The target is a type II toxin-antitoxin system RelE/ParE family toxin from Bacteria candidate phyla.

Target sequence, possibly a single domain of the protein: MTQYTGKDIYADSNFEKEINLFPDDIREEMYLLFSELSDYGFLEYPNAKKLSGTDLFEVRVNHNGAWRCIYAYTQNHIVLLSAFRKKTMRTPLREINICLQRLTNLKN

Starting nanobody, numbered sequentially along the chain: EVQLVESGGGLVQTGDSLRLSCAASGSIANAQLLAWFRQAPGKQRELVARVLGSGSIKYADFAKVRFTISRDTAKQTVYLQMSSLRPEDTAVYYCAVVLNYRYYWGQGTQVTVSS

Computed backbone of the complex, before any changes:
Amino acid sequence: MTQYTGKDIYADSNFEKEINLFPDDIREEMYLLFSELSDYGFLEYPNAKKLSGTDLFEVRVNHNGAWRCIYAYTQNHIVLLSAFRKKTMRTPLREINICLQRLTNLKN
Amino acid sequence: EVQLVESGGGLVQTGDSLRLSCAASGSIANAQLLAWFRQAPGKQRELVARVLGSGSIKYADFAKVRFTISRDTAKQTVYLQMSSLRPEDTAVYYCAVVLNYRYYWGQGTQVTVSS
């Protein structure tokens, strides 16, 4: 079994604007999780999970709503792709498609 | 990568004031978060105060009246002004910043408050 190692974080150009819409306490909690993610290379459920049928993952905070940050792994980085408040039980397909497009653009 | 160096700690008496400084090796103008934490012997590290990039400030309950966090982005420095110090404030005080969504920590400065 390959051991996960820490990776630097890179964020899509839209991510900062999106996460800055989060309440201050939610954003603070996300920063702690991002730092743990960067240090160890992964987060365990319930703090993160893989989105079924994709190579995308979500960081999860459930205080006063369901808050999500979608990320992916590249060879050298963890890429933060989107930040949003989840209003349904499923992550919308449109959000997944946006993240896949952002990931493609970063690889170019 | 940024390096943080705290200074201004020392041995003081109950009721004294101290100002802690945290010098950063690079720019903190775009930091997502600037903070002070402390850790007393045998205890978990705990938040003292933090400033978000928006300017929003939060203090721990023990710090709300007696401590003030501030920054000078031109000097790449974070401050903690401590007043009315008590023996229970004795701890190592750590500076922290979040840059590019990752925490960076200083090595800490000791504050010891005697009776």

All structures and changes in binding were predicted by computation, and none was confirmed by measurement.

## Leucine 52 to phenylalanine

With leucine 52 changed to phenylalanine in CDR2, the predicted interaction kept the strength of the starting design, our first template. Leu52 had rested against the target's Asp24, and the larger ring also reached Arg27 and Tyr31. The binder's Arg50 gained a salt bridge to Asp24, while its Lys58 lost one to Glu28. The extra surface brought no net benefit, and the template was unchanged.

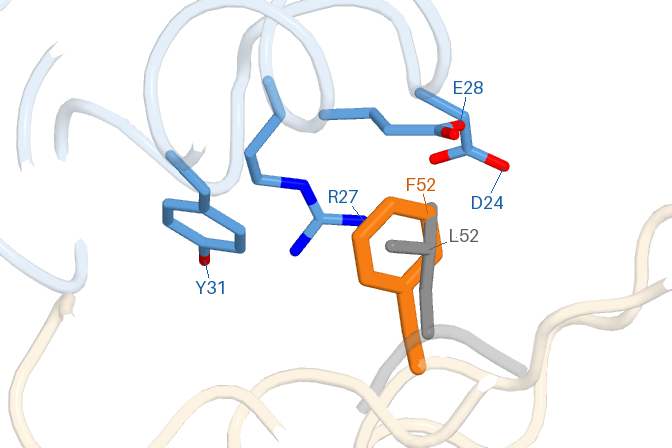
Leucine 52 to phenylalanine beside Asp24, Arg27, Glu28 and Tyr31, with the old side chain in gray, the new one in orange and target residues in blue. Throughout, dashed lines are the polar contacts of just the one model drawn; the text goes by what most predictions agree on, which may be fewer bonds.

## Tyrosine 101 to asparagine

Changing tyrosine 101 to asparagine in CDR3 gave a mutant expected to bind far more loosely than the template. Tyr101 had nestled among the target's Ile9, Ala11, Phe15, Tyr31, Phe34 and Leu80, a largely hydrophobic pocket built from helices and strands. The mutant docked differently, with Asn101 making a backbone hydrogen bond to the target's Lys50 and touching its Asp55 and Phe57. A small amide probably could not anchor the loop in the original pocket.

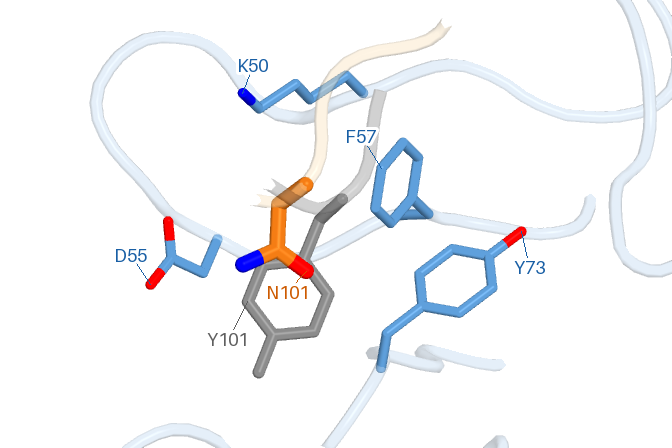
Tyrosine 101 to asparagine, with the old binder laid onto the new pose near the target's Lys50, Asp55, Phe57 and Tyr73.

## Serine 56 to asparagine

For serine 56 to asparagine in CDR2, the computed result was a gain in binding, and this mutant became the template. Ser56 had hydrogen-bonded to the target's Asp24, whereas Asn56 only grazed it. The binder's Arg102 picked up contact with Ser35 but lost its salt bridge to Asp8, and its Leu33 came away from Tyr31. These changes do not readily explain the improvement.

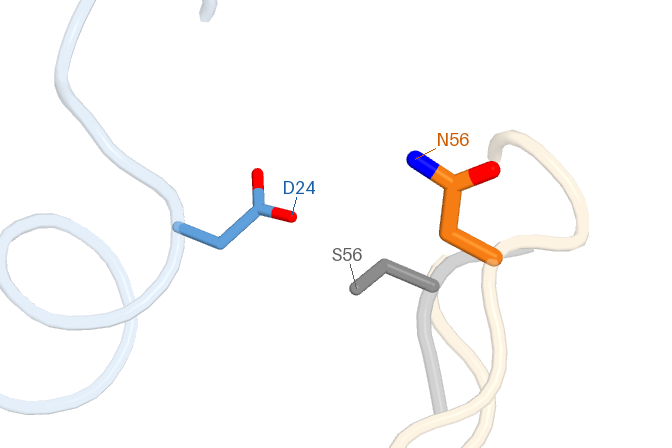
Serine 56 to asparagine beside the target's Asp24.

## Arginine 102 to histidine

Placed in the template, arginine 102 to histidine left predicted binding about where it was. In CDR3, Arg102 had touched the target's Ser35, hydrogen-bonded to Ser38 and formed a salt bridge with Asp39. Histidine kept the Ser35 contact and made a hydrogen bond to Asp39 instead. A polar partner for that carboxylate seemed sufficient even without a full positive charge. Arginine stayed.

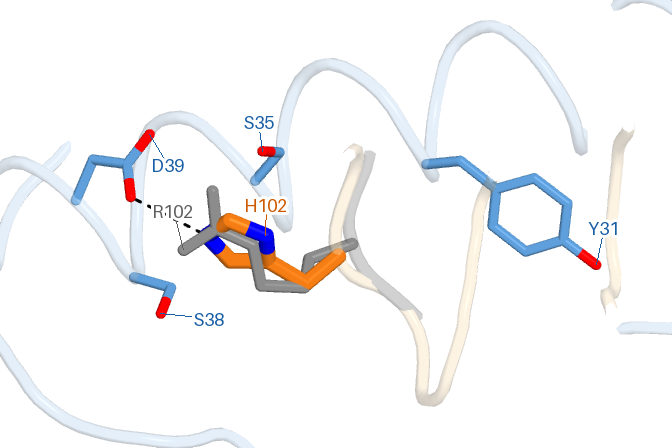
Arginine 102 to histidine with the target's Tyr31, Ser35, Ser38 and Asp39.

## Leucine 52 to asparagine

The modelled interaction gained strength when leucine 52 was changed to asparagine. Where leucine had simply leaned on the target's Asp24, the amide formed a hydrogen bond with it. Since phenylalanine had added nonpolar surface here to no advantage, this acidic part of the target appeared to reward a hydrogen-bond donor more than bulk. The new template carried both Asn52 and Asn56.

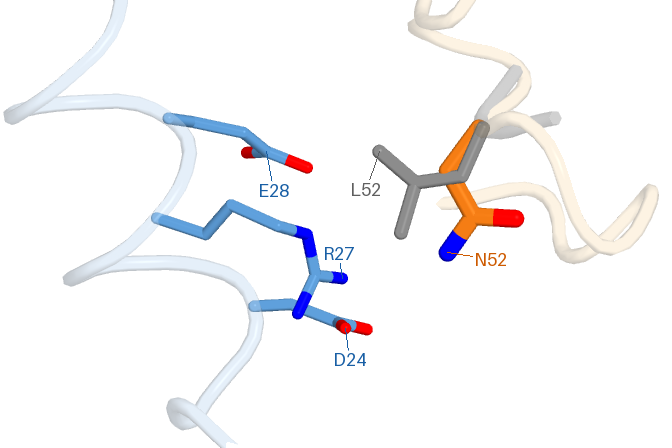
Leucine 52 to asparagine with the target's Asp24, Arg27 and Glu28.

## Leucine 33 to proline

The leucine 33 to proline mutant, in CDR1, was predicted to be a looser binder than the template. Leu33 had by now settled against the target's Glu28, and proline met Tyr31 instead, while the binder's Gln32 lost its hold on that ring. New contacts from the binder's Tyr101 to Glu16 and Trp105 to Leu32 did not compensate. Proline restricts the backbone and lacks an amide hydrogen, so it may have disturbed the loop.

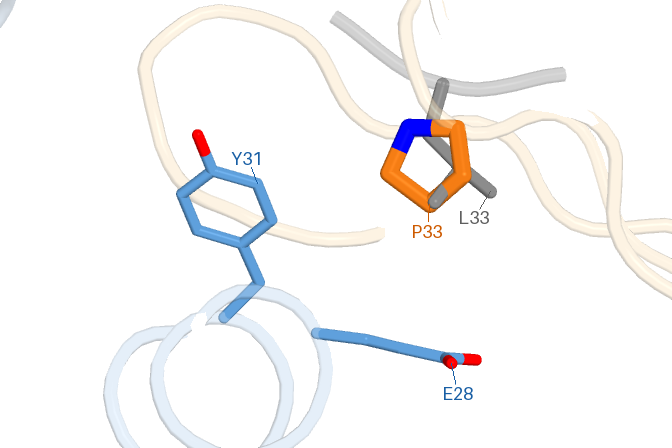
Leucine 33 to proline with the target's Glu28 and Tyr31.

## Tyrosine 101 to threonine

For tyrosine 101 to threonine, the prediction was a large loss of binding relative to the template. Tyr101 now lay against the target's Ile9, Ala11, Phe15, Glu16, Phe34 and Leu80. With threonine the complex could not be modelled reliably, so there were no new contacts to interpret. Like asparagine, it was presumably too short and polar for the pocket.

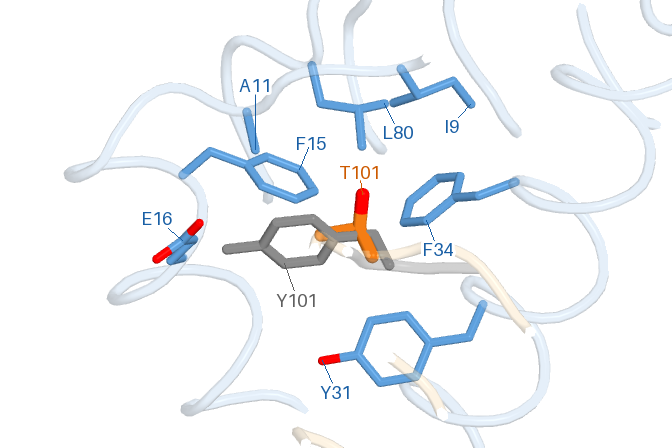
Tyrosine 101 to threonine with the target's Ile9, Ala11, Phe15, Glu16, Tyr31, Phe34 and Leu80.

## Tyrosine 101 to isoleucine

Introducing tyrosine 101 to isoleucine shifted predicted binding sharply for the worse. Isoleucine still touched the target's Ala11, Phe15, Phe34 and Leu80 and added Tyr31, and the binder's Trp105 met Leu32, but the contacts with Ile9 and Glu16 disappeared. Hydrophobic character alone was evidently not enough. A short side chain that branches close to the backbone may line this pocket without filling it.

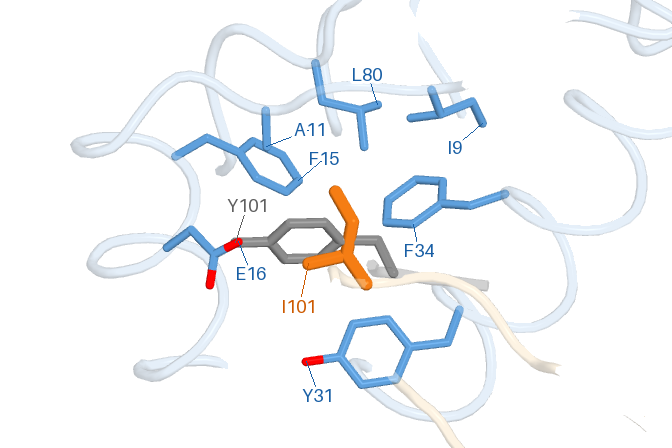
Tyrosine 101 to isoleucine with the target's Ile9, Ala11, Phe15, Glu16, Tyr31, Phe34 and Leu80.

## Tyrosine 103 to tryptophan

With tyrosine 103 changed to tryptophan in CDR3, the computed interaction lost strength against the template. Both residues lay on the target's helix at Tyr31 and Leu32 and made a backbone hydrogen bond to Ser35. Elsewhere, the binder's Tyr101 gained a hydrogen bond to Glu16, but its Asn52 lost the one to Asp24. The larger ring may have nudged the nanobody enough to loosen CDR2.

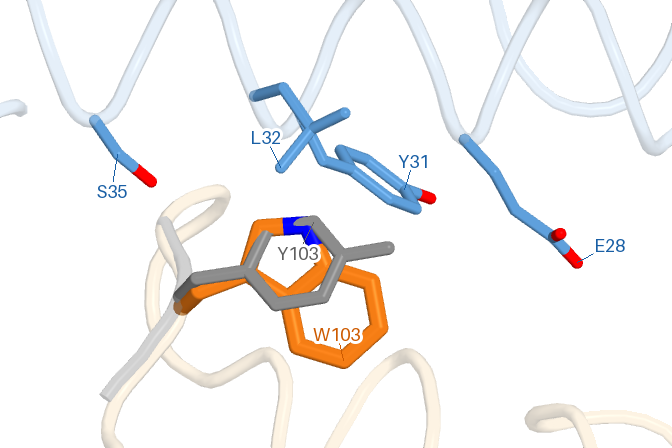
Tyrosine 103 to tryptophan with the target's Glu28, Tyr31, Leu32 and Ser35.

## Tyrosine 103 to serine

Changing tyrosine 103 to serine produced a binder expected to be much looser than the template. The backbone hydrogen bond to the target's Ser35 survived, but the side-chain contacts with Tyr31 and Leu32 were gone. The binder's Arg102 also left Ser35 and regained its salt bridge to Asp8. The backbone bond apparently could not make up for leaving that hydrophobic face of the helix uncovered.

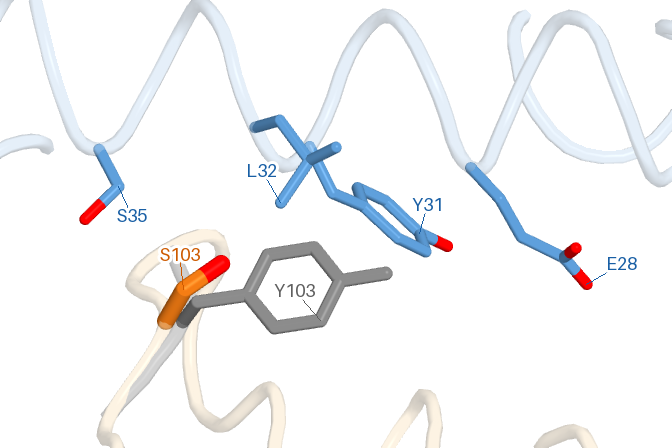
Tyrosine 103 to serine with the target's Glu28, Tyr31, Leu32 and Ser35.

## Valine 98 to histidine

For valine 98 to histidine in CDR3, the modelled result was a large drop in binding. Val98 had sat against the target's Tyr31, and histidine kept that contact while adding a hydrogen bond to the Tyr31 backbone. The binder's Arg102 traded its Ser35 contact for bonds to Asp8 and the Ser38 backbone, and its Tyr103 pressed against Ser35. The contacts alone do not account for the loss, though a bulkier, polar ring may be costly to bury where valine fitted.

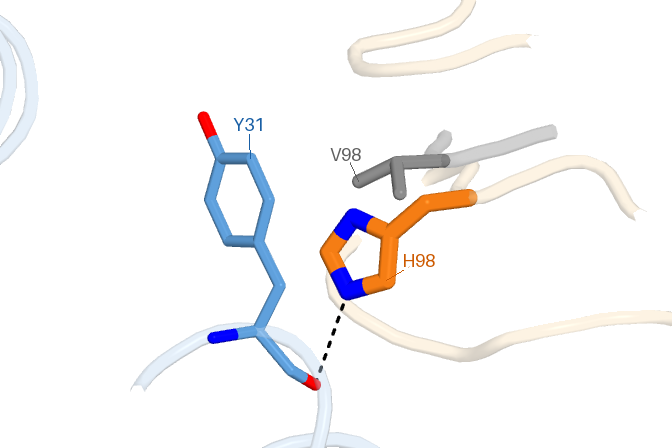
Valine 98 to histidine beside the target's Tyr31.

## Glutamine 32 to methionine

In the template, glutamine 32 to methionine made no appreciable difference to predicted binding. Both side chains lay against the target's Tyr31 from CDR1. They are similar in length and flexibility, which suggested that this contact depended more on shape than on the amide. Glutamine was retained.

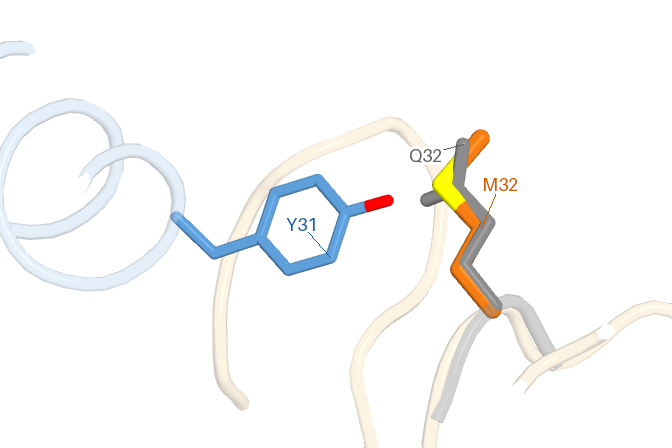
Glutamine 32 to methionine beside the target's Tyr31.

## Tyrosine 101 to valine

The predicted interaction weakened greatly when tyrosine 101 was changed to valine. Valine touched only the target's Tyr31, abandoning the pocket around Phe15, Phe34 and Leu80. The neighbouring Arg102 lost its contacts with the target's Ser35, Ser38 and Asp39, although the binder's Tyr103 and Trp105 made new ones with Ser35. Filling the pocket probably also helped hold the next residue of CDR3 in place.

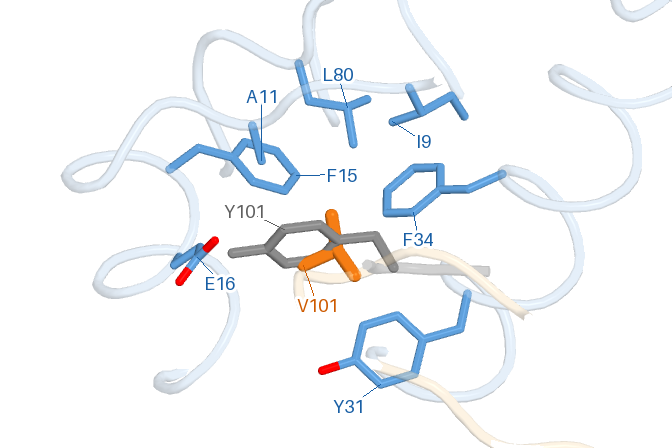
Tyrosine 101 to valine with the target's Ile9, Ala11, Phe15, Glu16, Tyr31, Phe34 and Leu80.

## Tyrosine 103 to histidine

The tyrosine 103 to histidine mutant was computed to bind far more loosely than the template. Histidine preserved the contacts with the target's Tyr31 and Leu32 and the backbone hydrogen bond to Ser35, and only the contact between the binder's Arg102 and Ser35 was lost. That seems too little to explain so large a change. Taken with serine and tryptophan, it suggested that the helix favored a ring of tyrosine's size, with imidazole too small and polar.

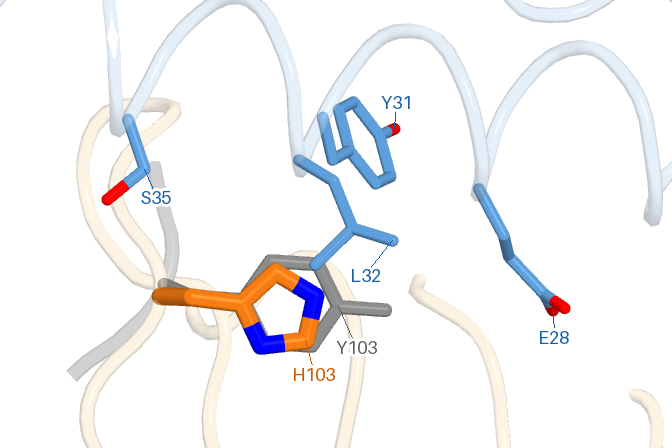
Tyrosine 103 to histidine with the target's Glu28, Tyr31, Leu32 and Ser35.

## Arginine 50 to serine

For arginine 50 to serine in CDR2, the prediction was binding on a par with the template. Arg50 had formed salt bridges with the target's Asp24 and Glu28, while serine hardly reached Glu28. The binder's Lys58, however, formed a salt bridge with Glu28 again. It may have covered for the missing arginine, or these salt bridges may have contributed little against competition from water. The template kept Arg50.

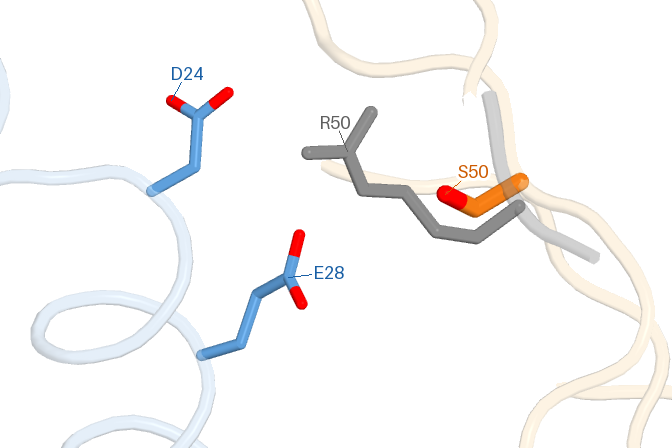
Arginine 50 to serine with the target's Asp24 and Glu28.

## Tyrosine 101 to methionine

Putting tyrosine 101 to methionine into the template left modelled binding essentially unchanged. Methionine retained the target's Ala11, Phe15, Glu16 and Leu80, and exchanged Ile9 and Phe34 for Ile19 and Tyr31. An aromatic ring was therefore not essential. Its long, flexible, nonpolar chain could presumably fill space that asparagine, threonine, isoleucine and valine could not. With no gain, tyrosine stayed.

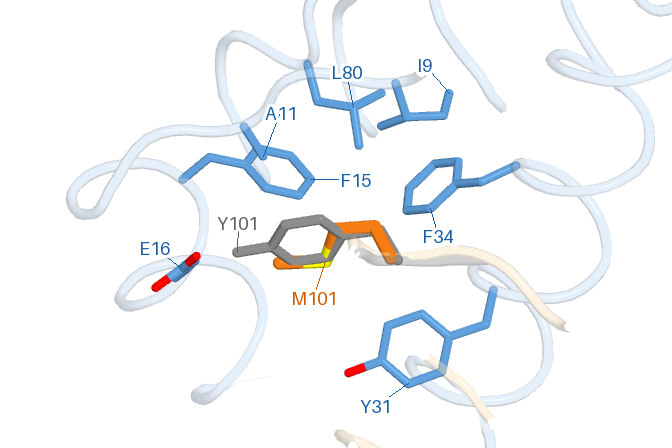
Tyrosine 101 to methionine with the target's Ile9, Ala11, Phe15, Glu16, Tyr31, Phe34 and Leu80.

## Asparagine 100 to arginine

With asparagine 100 changed to arginine in CDR3, the computed interaction held its strength. Asn100 had hydrogen-bonded to the backbone of Ile9 on a target strand, and arginine only brushed that residue. The bond appeared dispensable, but the mutation offered no advantage and was not kept.

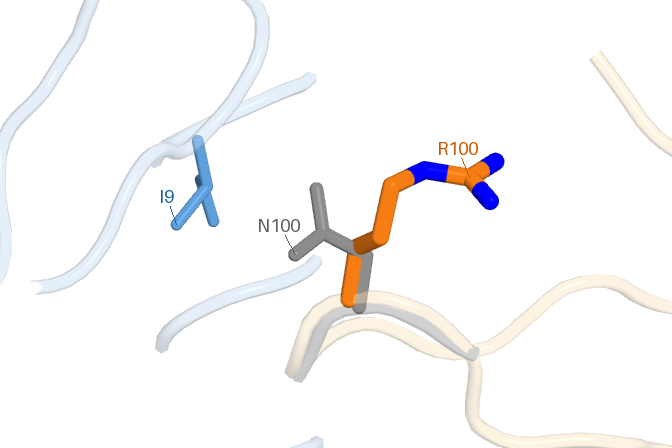
Asparagine 100 to arginine beside the target's Ile9.

## Glycine 53 to serine

The glycine 53 to serine mutant, in CDR2, was expected to bind about as tightly as the template. Neither residue made a lasting contact with the target, so the added hydroxyl apparently had nothing there to engage. Glycine was retained.

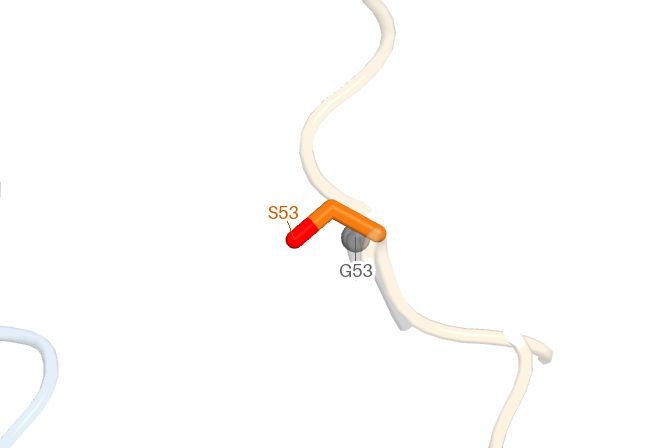
Glycine 53 to serine, with no target residue close enough to be drawn.

## The final design and what the target favors

The best design carried serine 56 to asparagine and leucine 52 to asparagine. It was predicted to bind far better than the starting nanobody, with a confidently modelled interface.

Final sequence: EVQLVESGGGLVQTGDSLRLSCAASGSIANAQLLAWFRQAPGKQRELVARVNGSGNIKYADFAKVRFTISRDTAKQTVYLQMSSLRPEDTAVYYCAVVLNYRYYWGQGTQVTVSS

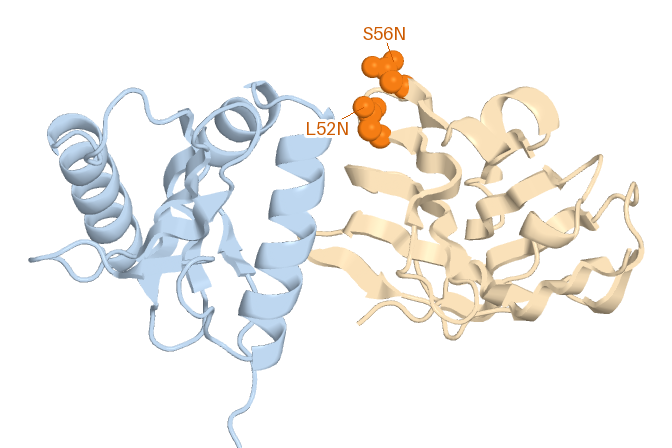
The final complex, with the target in pale blue, the binder in pale orange and the side chains that differ from the start as orange spheres.

The predictions favored a binder anchored by CDR3. Position 101 needed a long, largely hydrophobic side chain, tyrosine or methionine, for the target pocket around Ala11, Phe15 and Leu80, and short or beta-branched residues were very costly. Against the target's Tyr31 and Leu32, tyrosine at 103 outdid serine, histidine and tryptophan. Compact, nonpolar valine suited position 98 far better than histidine.

Near the target's acidic Asp24, the predictions preferred a small hydrogen-bond donor at binder position 52 to leucine or phenylalanine. They also favored asparagine over serine at 56, for reasons the contacts left unclear. Positions 32, 50, 53, 100 and 102 each tolerated the one substitution tried, even when it removed a salt bridge or hydrogen bond. The changes to avoid, by these predictions, were shortening the side chains at 101 and 103, enlarging the ring at 103, and placing histidine at 98 or proline at 33.